# Antibody loops against an ASCH domain-containing protein

The target, an ASCH domain-containing protein: MTIKVNGKDVEAYRLIMRKTNALDILKGTKKIEIRDFSKTYGDMFIDPEKEKVYLKKMEEPDFEYIDKNGVAECDKIYKDTKYIYFTNYNNSWDLVAEIEQIFMLWFTDDDMEFLSKELNFHDLEESYKEYKANGHDDNEDGTPAFFAIELKGVVSHRGLA

The starting antibody Fv, numbered sequentially along each chain: VH: QVQLVQSGAEVKKPGSSVKVSCKASGGTLDFAIIGWVRQAPGQGLEWVGSVLPLWDYTNYARKFQGRVTITADKSSNIAYMELTSLRFEDTAVYYCARMGNPIYISPRRKKTKNNTVWGQGTTVTVSS VL: QSALTQPPSASGSPGQSVTISCTGTYNDDEPLALVSWYQQHAGKVPKLMIFENSKRPSGVPDRFSGSKSGNTASLTVSGLQAEDEADYYCSSLKFRSLYMVFGGGTKLTVL

Predicted starting complex, target first:
């Protein structure tokens, strides 16, 4: 969707969120938003032309999944959109946040450790325990579980006081 | 770990059809590339076709184009391969396999993980 | 259509090393990018031995190693053992078309 930021038209993702989570973003206590790795969010976040380039690159003889700086090549396929417009179903409030980055997140010990230690993010820990308790192996690979959206900061808000 | 369990052996007449199922447990098929591979007696592995359920993508080997249909049912976590107009040379073991190279890999992954799972195979015998 | 070329057979004595080659043409039609190697004993399902050109799954001994240079991949089996006698297949995936490519297979005999 197109929104105004500092008087300029910019692209933003439109996401529905509970008001309590939006207040936590406004306070600065919530810095990461989680969405299912699904067709709905894949169609929203992934640039189809960048994905084509990625899939072509995977066919090259010297392809590596991770570049020399430790960045996953698959995390380079997102649209250039830098903002999220959060609201509820009836638009009684809104919040615009700037995106730091979007990355794919696996439901694995390594990814949960990364979230906890590097990003101080713990919201998925109970769900991960249940996932493992239901007999799922932490080497369930090849399939991300989520898109993780790291927020840089709040740009504007309405109706959240 | 993901496991793939295929339907049982089939004996078919020439000109008929067969539909082989591949049910996943311990994980979903939605985001994986599922390949169908056959092996005739004493022969090598031959790709039949693939599906990626997430994007509703399918592709078939040219040899089977027009005779094969590969589908996936996300709600039941089952992939299917249907081969029509059966011939004697279609006698083979038919495998479903989750691909050995994933599309996406976590940059936080510290240990090498096995990415390939094969079904047990389904023997299809075409005889009169 | 696409083909990966493997020698039809290879052999070695116990304790020796054997290398099996897999050659393809790098282009839009026949890419050789991320290579996997499968071991298949008679009457068994294929078993993944190498993925992503050189990585070993858990439970595969380190005497199995993979490498790739240009359009040629290699599987090396060192310290050859009797149980290594099997058929070995290389494969590659064309991700844009979901097209799998298999080599013709190599029968490894342990003398």
């Amino acid at each position: 969707m197109t929104i105004k930021v500092n008087g300029k038209d910019v692209e933003a993702y439109r996401l529905i969120m509970r008001k309590t989570n939006a207040l936590d973003i406004l306070k600065g206590t919530k810095k990461i938003e989680i969405r299912d790795f699904s067709k709905t969010y894949g169609d929203m976040f992934i640039d189809p032309e960048k994905e084509k380039v990625y899939l072509k690159k995977m066919e090259e003889p010297d392809f590596e999944y991770i570049d020399k700086n430790g960045v996953a090549e698959c995390d380079k396929i997102y649209k250039d959109t830098k903002y999220i417009y959060f609201t509820n179903y009836n638009n009684s409030w809104d919040l615009v946040a700037e995106i730091e980055q979007i990355f794919m997140l696996w439901f694995t010990d390594d990814d949960m450790e990364f979230l906890s230690k590097e990003l101080n993010f713990h919201d998925l820990e109970e769900s991960y325990k249940e996932y493992k308790a239901n007999g799922h192996d932490d080497n369930e690979d090849g399939t991300p579980a989520f898109f993780a959206i790291e927020l840089k900061g709040v740009v504007s808000h309405r109706g959240l006081a | 770990q993901v496991q793939l369990v295929q339907s049982g052996a089939e004996v078919k007449k020439p000109g008929s059809s067969v539909k082989v199922s591949c049910k996943a447990s311990g994980g979903t098929l939605d985001f994986a590339i599922i390949g169908w591979v056959r092996q005739a007696p004493g022969q090598g592995l031959e790709w039949v076709g693939s599906v990626l359920p997430l994007w509703d993508y399918t592709n078939y080997a040219r040899k089977f184009q027009g005779r094969v249909t590969i589908t996936a049912d996300k709600s039941s976590n089952i992939a299917y391969m249907e081969l029509t107009s059966l011939r004697f040379e279609d006698t083979a073991v038919y495998y479903c396999a989750r691909m050995g190279n994933p599309i996406y890999i976590s940059p936080r992954r510290k240990k090498t993980k096995n990415n390939t799972v094969w079904g047990q195979g389904t023997t299809v015998t075409v005889s009169s | 259509q696409s083909a990966l070329t493997q020698p039809p057979s290879a052999s070695g004595s116990p304790g020796q090393s054997v290398t099996i080659s897999c050659t393809g043409t790098y282009n839009d039609d026949e890419p050789l990018a991320l290579v996997s190697w499968y071991q298949q004993h008679a009457g068994k399902v294929p078993k993944l031995m190498i993925f992503e050109n050189s990585k070993r799954p858990s439970g595969v001994p380190d005497r199995f190693s993979g490498s790739k240079s240009g359009n040629t991949a290699s599987l090396t089996v060192s310290g050859l053992q009797a149980e290594d006698e099997a058929d070995y297949y290389c494969s590659s995936l064309k991700f844009r078309s979901l097209y799998m490519v298999f080599g013709g297979g190599t029968k490894l005999t342990v003398l």

All structures and effects on binding described here came from computation, not from experiment.

## CDR-H3 and the target's aromatic and acidic surface

The first mutant was heavy-chain G27S+R98H. Gly27, in CDR-H1, had no stable contact, while Arg98, in CDR-H3, formed a salt bridge with target Asp141. The pair was computed to be unfavorable, and the starting design remained the parent. Neither new residue engaged the target. Histidine is shorter than arginine and mostly uncharged, so the missing salt bridge was a likely cost.

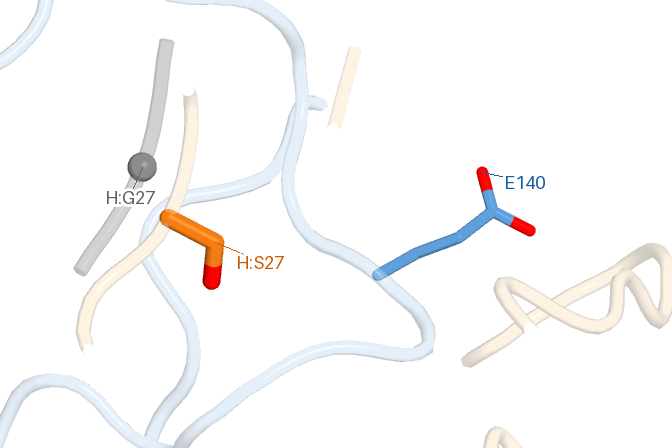
Heavy-chain G27S near target Glu140, with the old side chain in gray, the new one in orange and target residues in blue. In every panel, a dashed line is a polar contact in that particular model; the discussion ignores those that don't recur across predictions.

Next came heavy-chain Y104M with light-chain K94N. Tyr104 sat in a pocket lined by target Phe37, Tyr54, Cys74, Met104, Trp106 and Pro144, and hydrogen-bonded to target Glu51. Lys94 made no lasting contact. This mutant was predicted to be harmful. Methionine kept most of the packing but lost Tyr54 and the hydrogen bond, suggesting that a hydrophobic chain alone could not replace a ring bearing a hydroxyl.

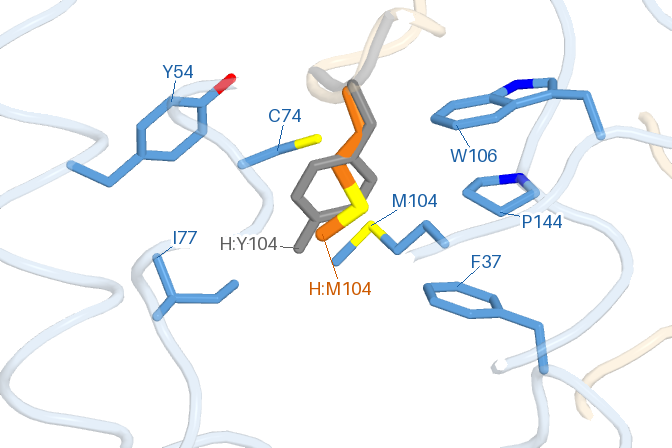
Heavy-chain Y104M among target Phe37, Tyr54, Cys74, Met104 and Trp106.

Heavy-chain Y104R+N115E changed the same tyrosine along with Asn115, which rested against target Asp141. The computed effect was strongly unfavorable. Arg104 formed a salt bridge with target Glu51 but lost Tyr54, and Glu115 made no stable contact. Burying a charge in a largely hydrophobic pocket was probably costly, as was bringing an acid toward an acidic loop.

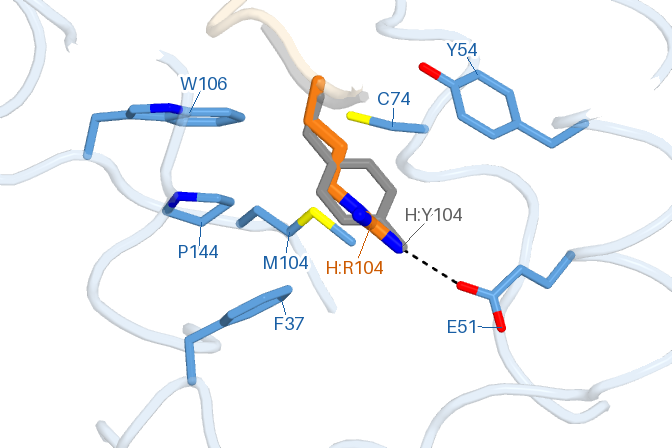
Heavy-chain Y104R with target Phe37, Glu51, Tyr54 and Trp106.

Heavy-chain R98V+N115R replaced both residues that touched target Asp141. Together they were predicted to be harmful. Val98 made no contact, and Arg115 only grazed target Asp137, Asn139 and Asp141. Apparently a nearby positive charge was no substitute for a well-placed salt bridge.

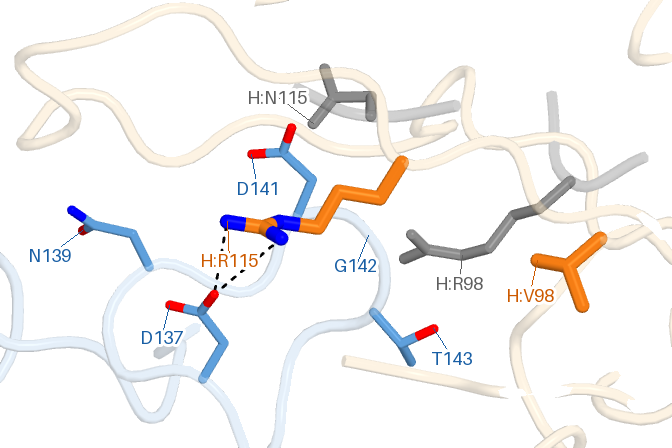
Heavy-chain R98V+N115R beside target Asp137, Asn139 and Asp141.

Heavy-chain Y104R returned, now with light-chain L34S, at a CDR-L1 leucine that lay against target Tyr65. The combination was computed to be highly unfavorable. Arginine again paired with target Glu51, while serine lost the Tyr65 contact. Two different partners giving the same outcome pointed toward Arg104 as a liability, although it was never tested alone.

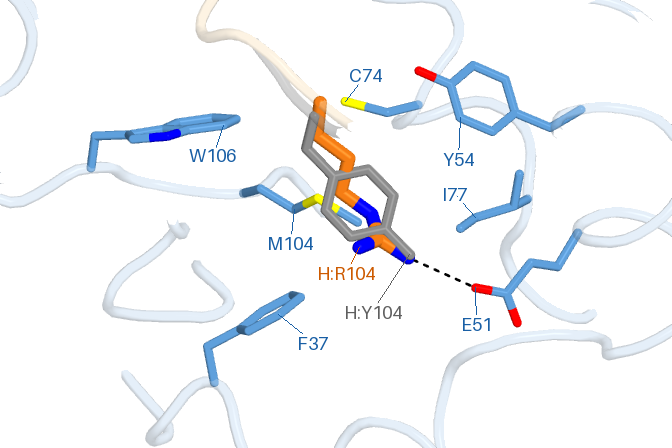
Heavy-chain Y104R amid target Phe37, Glu51, Cys74, Met104 and Trp106.

Heavy-chain R108G was paired with light-chain F95L. Arg108 formed a salt bridge with target Asp111, hydrogen-bonded to the backbone of target Met104 and lay against target Phe114. Phe95 had no stable contact. The prediction was severely harmful, and the parent was still the starting design. Glycine merely brushed target Asp110, and neighboring heavy-chain Ser106 and Lys110 lost their hydrogen bonds to the target too. Arg108 therefore seemed to hold this whole stretch of CDR-H3 in place.

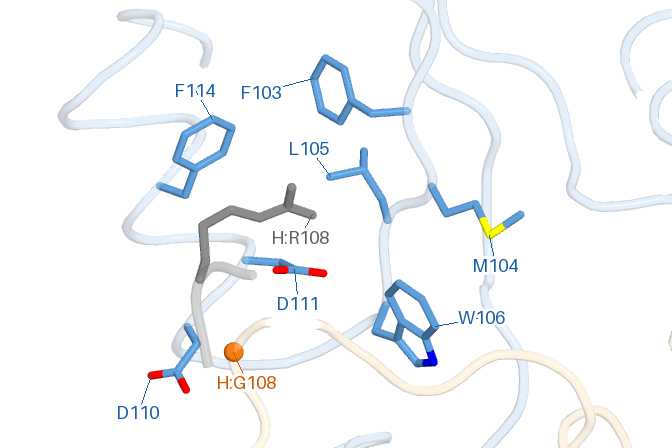
Heavy-chain R108G facing target Met104, Asp110, Asp111 and Phe114.

## The heavy-chain loops and the rim of the site

In heavy-chain G26H+R109N, Gly26 had been out of contact and Arg109 had only skimmed target Asp110. This mutant was computed to be favorable and became the parent. His26 lightly touched target Gly135 and Asp137, Asn109 stayed near Asp110, and heavy-chain Tyr57 gained packing on target Lys39. However, heavy-chain Lys110 let go of Asp110, and heavy-chain Tyr104 lost its packing on target Tyr54. These mixed contacts did not clearly explain the gain.

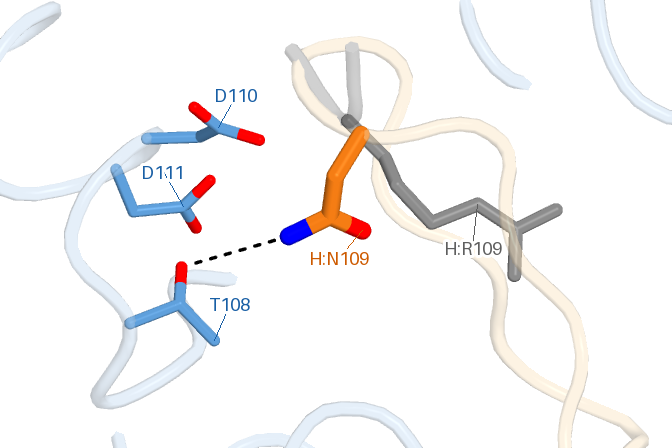
Heavy-chain R109N near target Thr108, Asp110 and Asp111.

Heavy-chain P102R+K110G altered a proline that grazed target Met58 and Tyr65, and a lysine that no longer had a stable partner. Predicted to be helpful, both changes were carried forward. Arg102 made the same faint contacts, Gly110 made none, and heavy-chain Asn115 settled against target Asp141. Exchanging a rigid proline and adding a flexible glycine may have let the loop sit better, but the contacts offered little evidence.

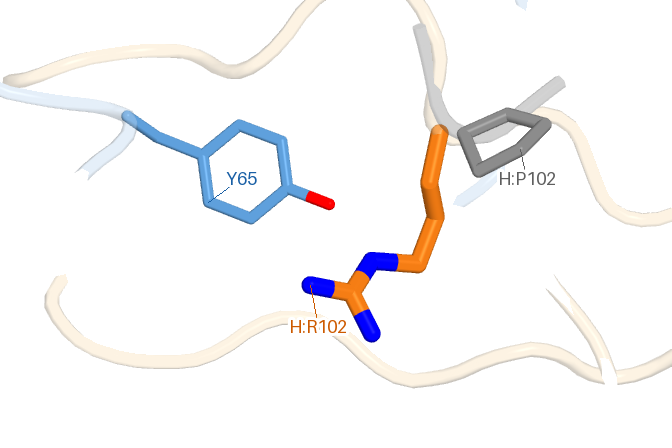
Heavy-chain P102R beside target Tyr65.

Heavy-chain W55M+Y57W lay in CDR-H2. Trp55 covered target Phe37, Ser38 and Lys39 and hydrogen-bonded to the Phe37 backbone, while Tyr57 leaned on Lys39. The outcome was computed to be strongly unfavorable. Trp57 kept the lysine contact, but Met55 hardly reached Phe37, and heavy-chain Thr28 lost target Tyr131. The likeliest cause was removal of the indole at 55, which offered both a broad face and a hydrogen-bond donor.

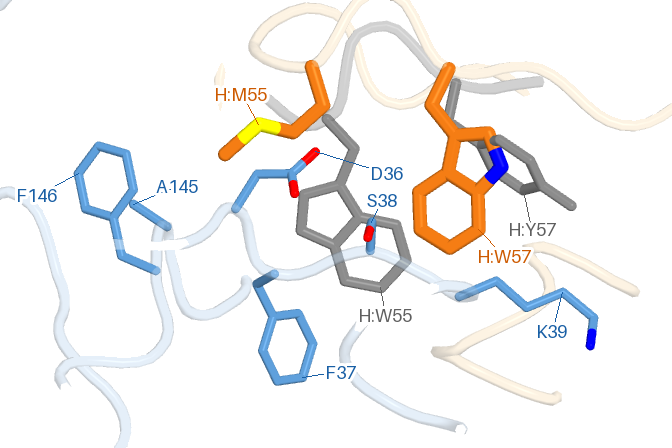
Heavy-chain W55M+Y57W near target Phe37, Ser38 and Lys39, with the old binder laid onto the new pose.

Heavy-chain I105P came with light-chain F95R. Ile105 rested on target Tyr65, and in this parent Phe95 touched target Phe37 and Thr143. These changes were predicted to be very harmful. Pro105 contacted target Met58 and Tyr65, and Arg95 formed a salt bridge with target Glu59. But the antibody shifted, pulling heavy-chain Thr28 off target Tyr131 and His136, and heavy-chain Phe31 off target Phe107. The new contacts apparently did not repay these CDR-H1 losses.

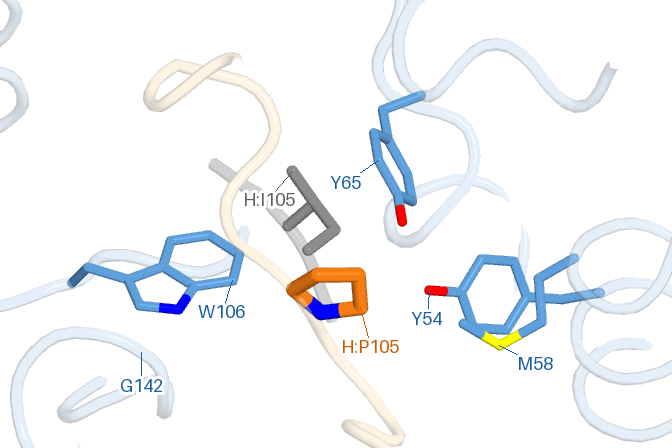
Heavy-chain I105P with target Tyr54, Met58, Tyr65 and Trp106.

Heavy-chain L54S was joined by light-chain E30L. Leu54 packed against target Phe37, and Glu30 was in faint contact with target Lys52. The pair was predicted to be harmless but no improvement, so the parent was kept. Ser54 only brushed the target and Leu30 left it, while light-chain Leu32 gained target Leu55 and Lys56. Either the original contacts mattered little or the new ones compensated.

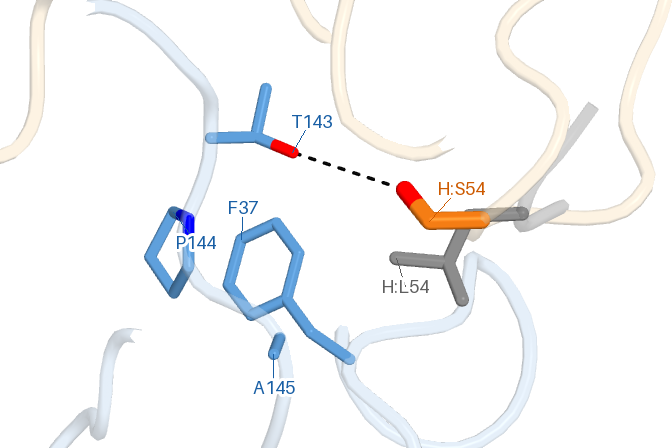
Heavy-chain L54S near target Phe37, Thr143 and Pro144.

Heavy-chain A32Y+I105V changed a CDR-H1 alanine with no stable contact and the isoleucine on target Tyr65. The computed effect was favorable, making this the new parent. Tyr32 lay along target Asn139, Asp141 and Gly142 and hydrogen-bonded to Asp141, while Val105 kept Tyr65. Heavy-chain Arg98 moved its salt bridge from Asp141 to target Asp137, and heavy-chain Lys113 reached target Glu140. Tyrosine plausibly filled unused space beside the acidic loop, though its contribution was not separated from valine's.

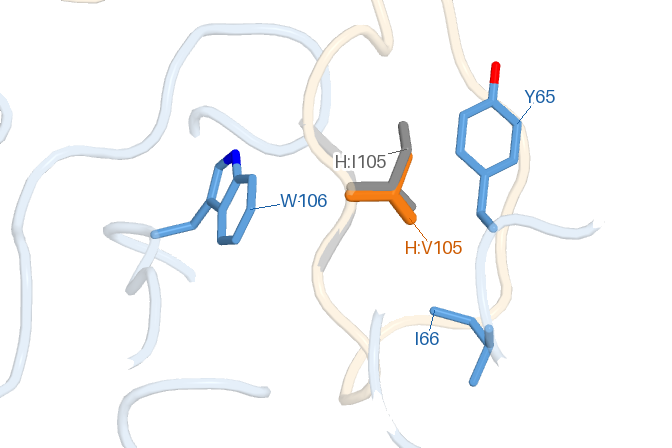
Heavy-chain I105V with target Tyr65, Ile66 and Trp106.

## CDR-H3 and the neighboring light-chain loops

Heavy-chain R108M with light-chain R96N replaced two arginines. Arg108 still held target Asp111 and the target Met104 backbone, and Arg96 in this parent formed salt bridges with target Asp43 and Glu51. The mutant was computed to be highly unfavorable. Met108 kept only target Phe114, and Asn96 made a backbone hydrogen bond to target Glu59. The antibody moved, again losing the CDR-H1 contacts with target Phe107, Tyr131 and His136. The charge pairs had probably helped fix its orientation.

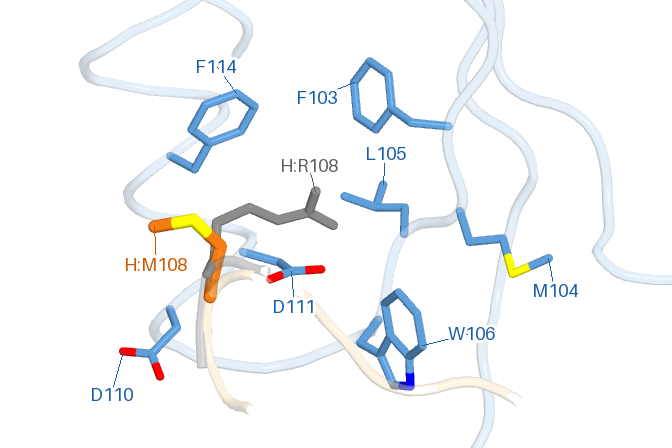
Heavy-chain R108M facing target Met104, Asp111 and Phe114.

Heavy-chain P107A accompanied light-chain F95Y. Pro107 nestled against target Ile66 and Ala72, and Phe95 against target Thr143. Modest as they looked, the changes were predicted to be severely harmful. Ala107 lost Ile66, Tyr95 turned up against target Leu55 and Met58, and the pose shifted at the expense of the same CDR-H1 contacts. Either losing proline's rigidity or having to accommodate a hydroxyl could have been responsible.

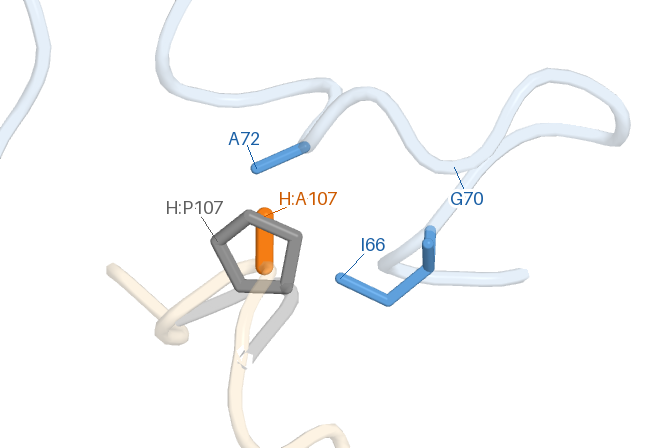
Heavy-chain P107A beside target Ile66, Gly70 and Ala72.

Heavy-chain I103E+Y104V changed the pocket tyrosine and its neighbor, whose backbone hydrogen-bonded to target Tyr54. Their computed effect was strongly unfavorable. Glu103 touched target Leu55 but lost that bond and brought a negative charge close to target Glu51. Valine no longer reached target Phe37, Tyr54 or Glu51. Repulsion and an underfilled pocket probably both contributed.

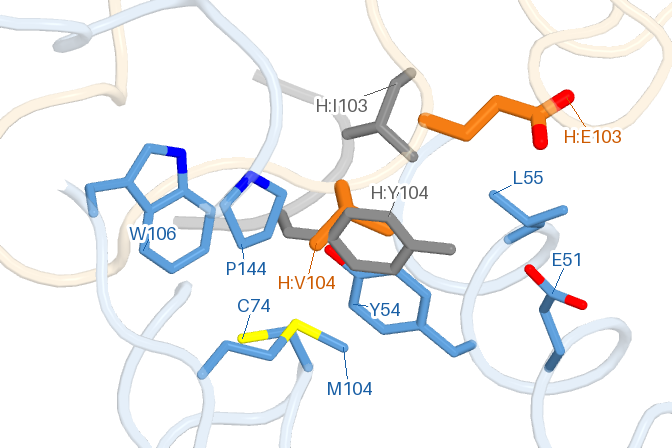
Heavy-chain I103E+Y104V with target Glu51, Tyr54, Leu55 and Trp106.

Heavy-chain N109Y was combined with light-chain P31N. Asn109 grazed target Asp110 and Glu140, and Pro31 lay on target Leu55. This pair was predicted to be very harmful. Tyr109 packed against Asp110, but Asn31 lost contact, and the displaced antibody gave up the same CDR-H1 packing. Added bulk at 109 or a looser CDR-L1 may have unsettled it.

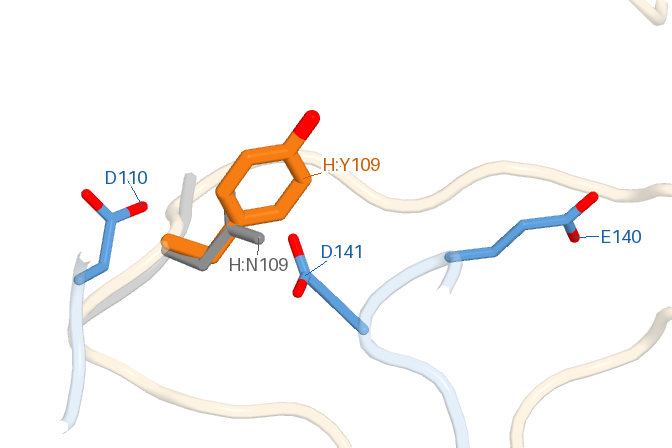
Heavy-chain N109Y near target Asp110, Glu140 and Asp141.

Heavy-chain R102P+N109M restored the original proline in place of an arginine that brushed target Met58 and Tyr65, and replaced the asparagine near target Asp110 and Glu140. The result was computed to be highly unfavorable. Both new residues touched the target only lightly, yet the pose moved and the CDR-H1 contacts were lost once more. Local contacts did not explain this, and an effect on loop shape was one possibility.

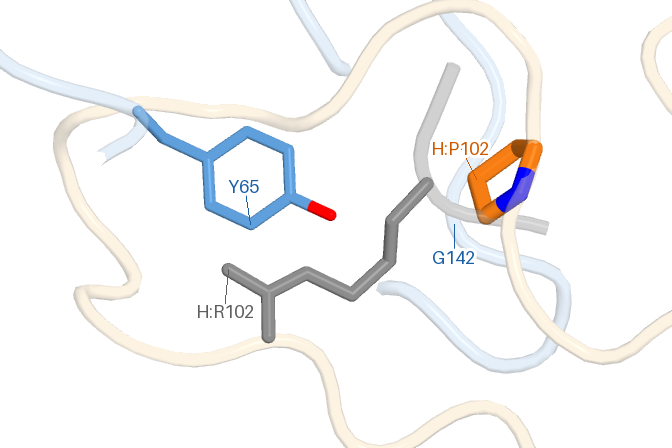
Heavy-chain R102P near target Tyr65 and Gly142.

## The whole interface

The best design carried heavy-chain G26H+A32Y+P102R+I105V+R109N+K110G and the original light chain. Its interface was modelled with confidence, and it was predicted to bind far better than the starting design.

Its sequence: VH: QVQLVQSGAEVKKPGSSVKVSCKASHGTLDFYIIGWVRQAPGQGLEWVGSVLPLWDYTNYARKFQGRVTITADKSSNIAYMELTSLRFEDTAVYYCARMGNRIYVSPRNGKTKNNTVWGQGTTVTVSS VL: QSALTQPPSASGSPGQSVTISCTGTYNDDEPLALVSWYQQHAGKVPKLMIFENSKRPSGVPDRFSGSKSGNTASLTVSGLQAEDEADYYCSSLKFRSLYMVFGGGTKLTVL

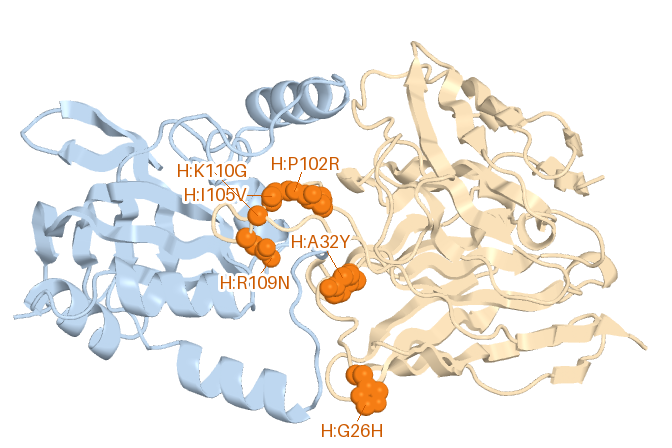
The final complex, with the target in pale blue, the antibody in pale orange and the side chains that differ from the start as orange spheres.

The predictions favored an interface built on CDR-H3. At heavy-chain 104 they preferred tyrosine, filling the pocket around target Phe37 and Trp106 and bonding to Glu51. They also favored heavy-chain Arg108 against target Asp111, with Pro107 and a branched hydrophobic residue at 105 covering target Ile66 and Tyr65.

Around this core, they favored heavy-chain Trp55 on target residues 37 to 39, heavy-chain Tyr32 and Arg98 on the target's acidic 137 to 141 loop, and light-chain Arg96 between target Asp43 and Glu51. Heavy-chain 54 and light-chain 30 appeared tolerant.

The predictions argued against removing those arginines, putting a non-aromatic residue at heavy-chain 104, or adding acids near the target's carboxylates. They also disfavored every mutant that pulled heavy-chain Thr28 and Phe31 away from target Tyr131, His136 and Phe107, whatever contacts it gained. Since changes always came in pairs, these single-position preferences remained inferences.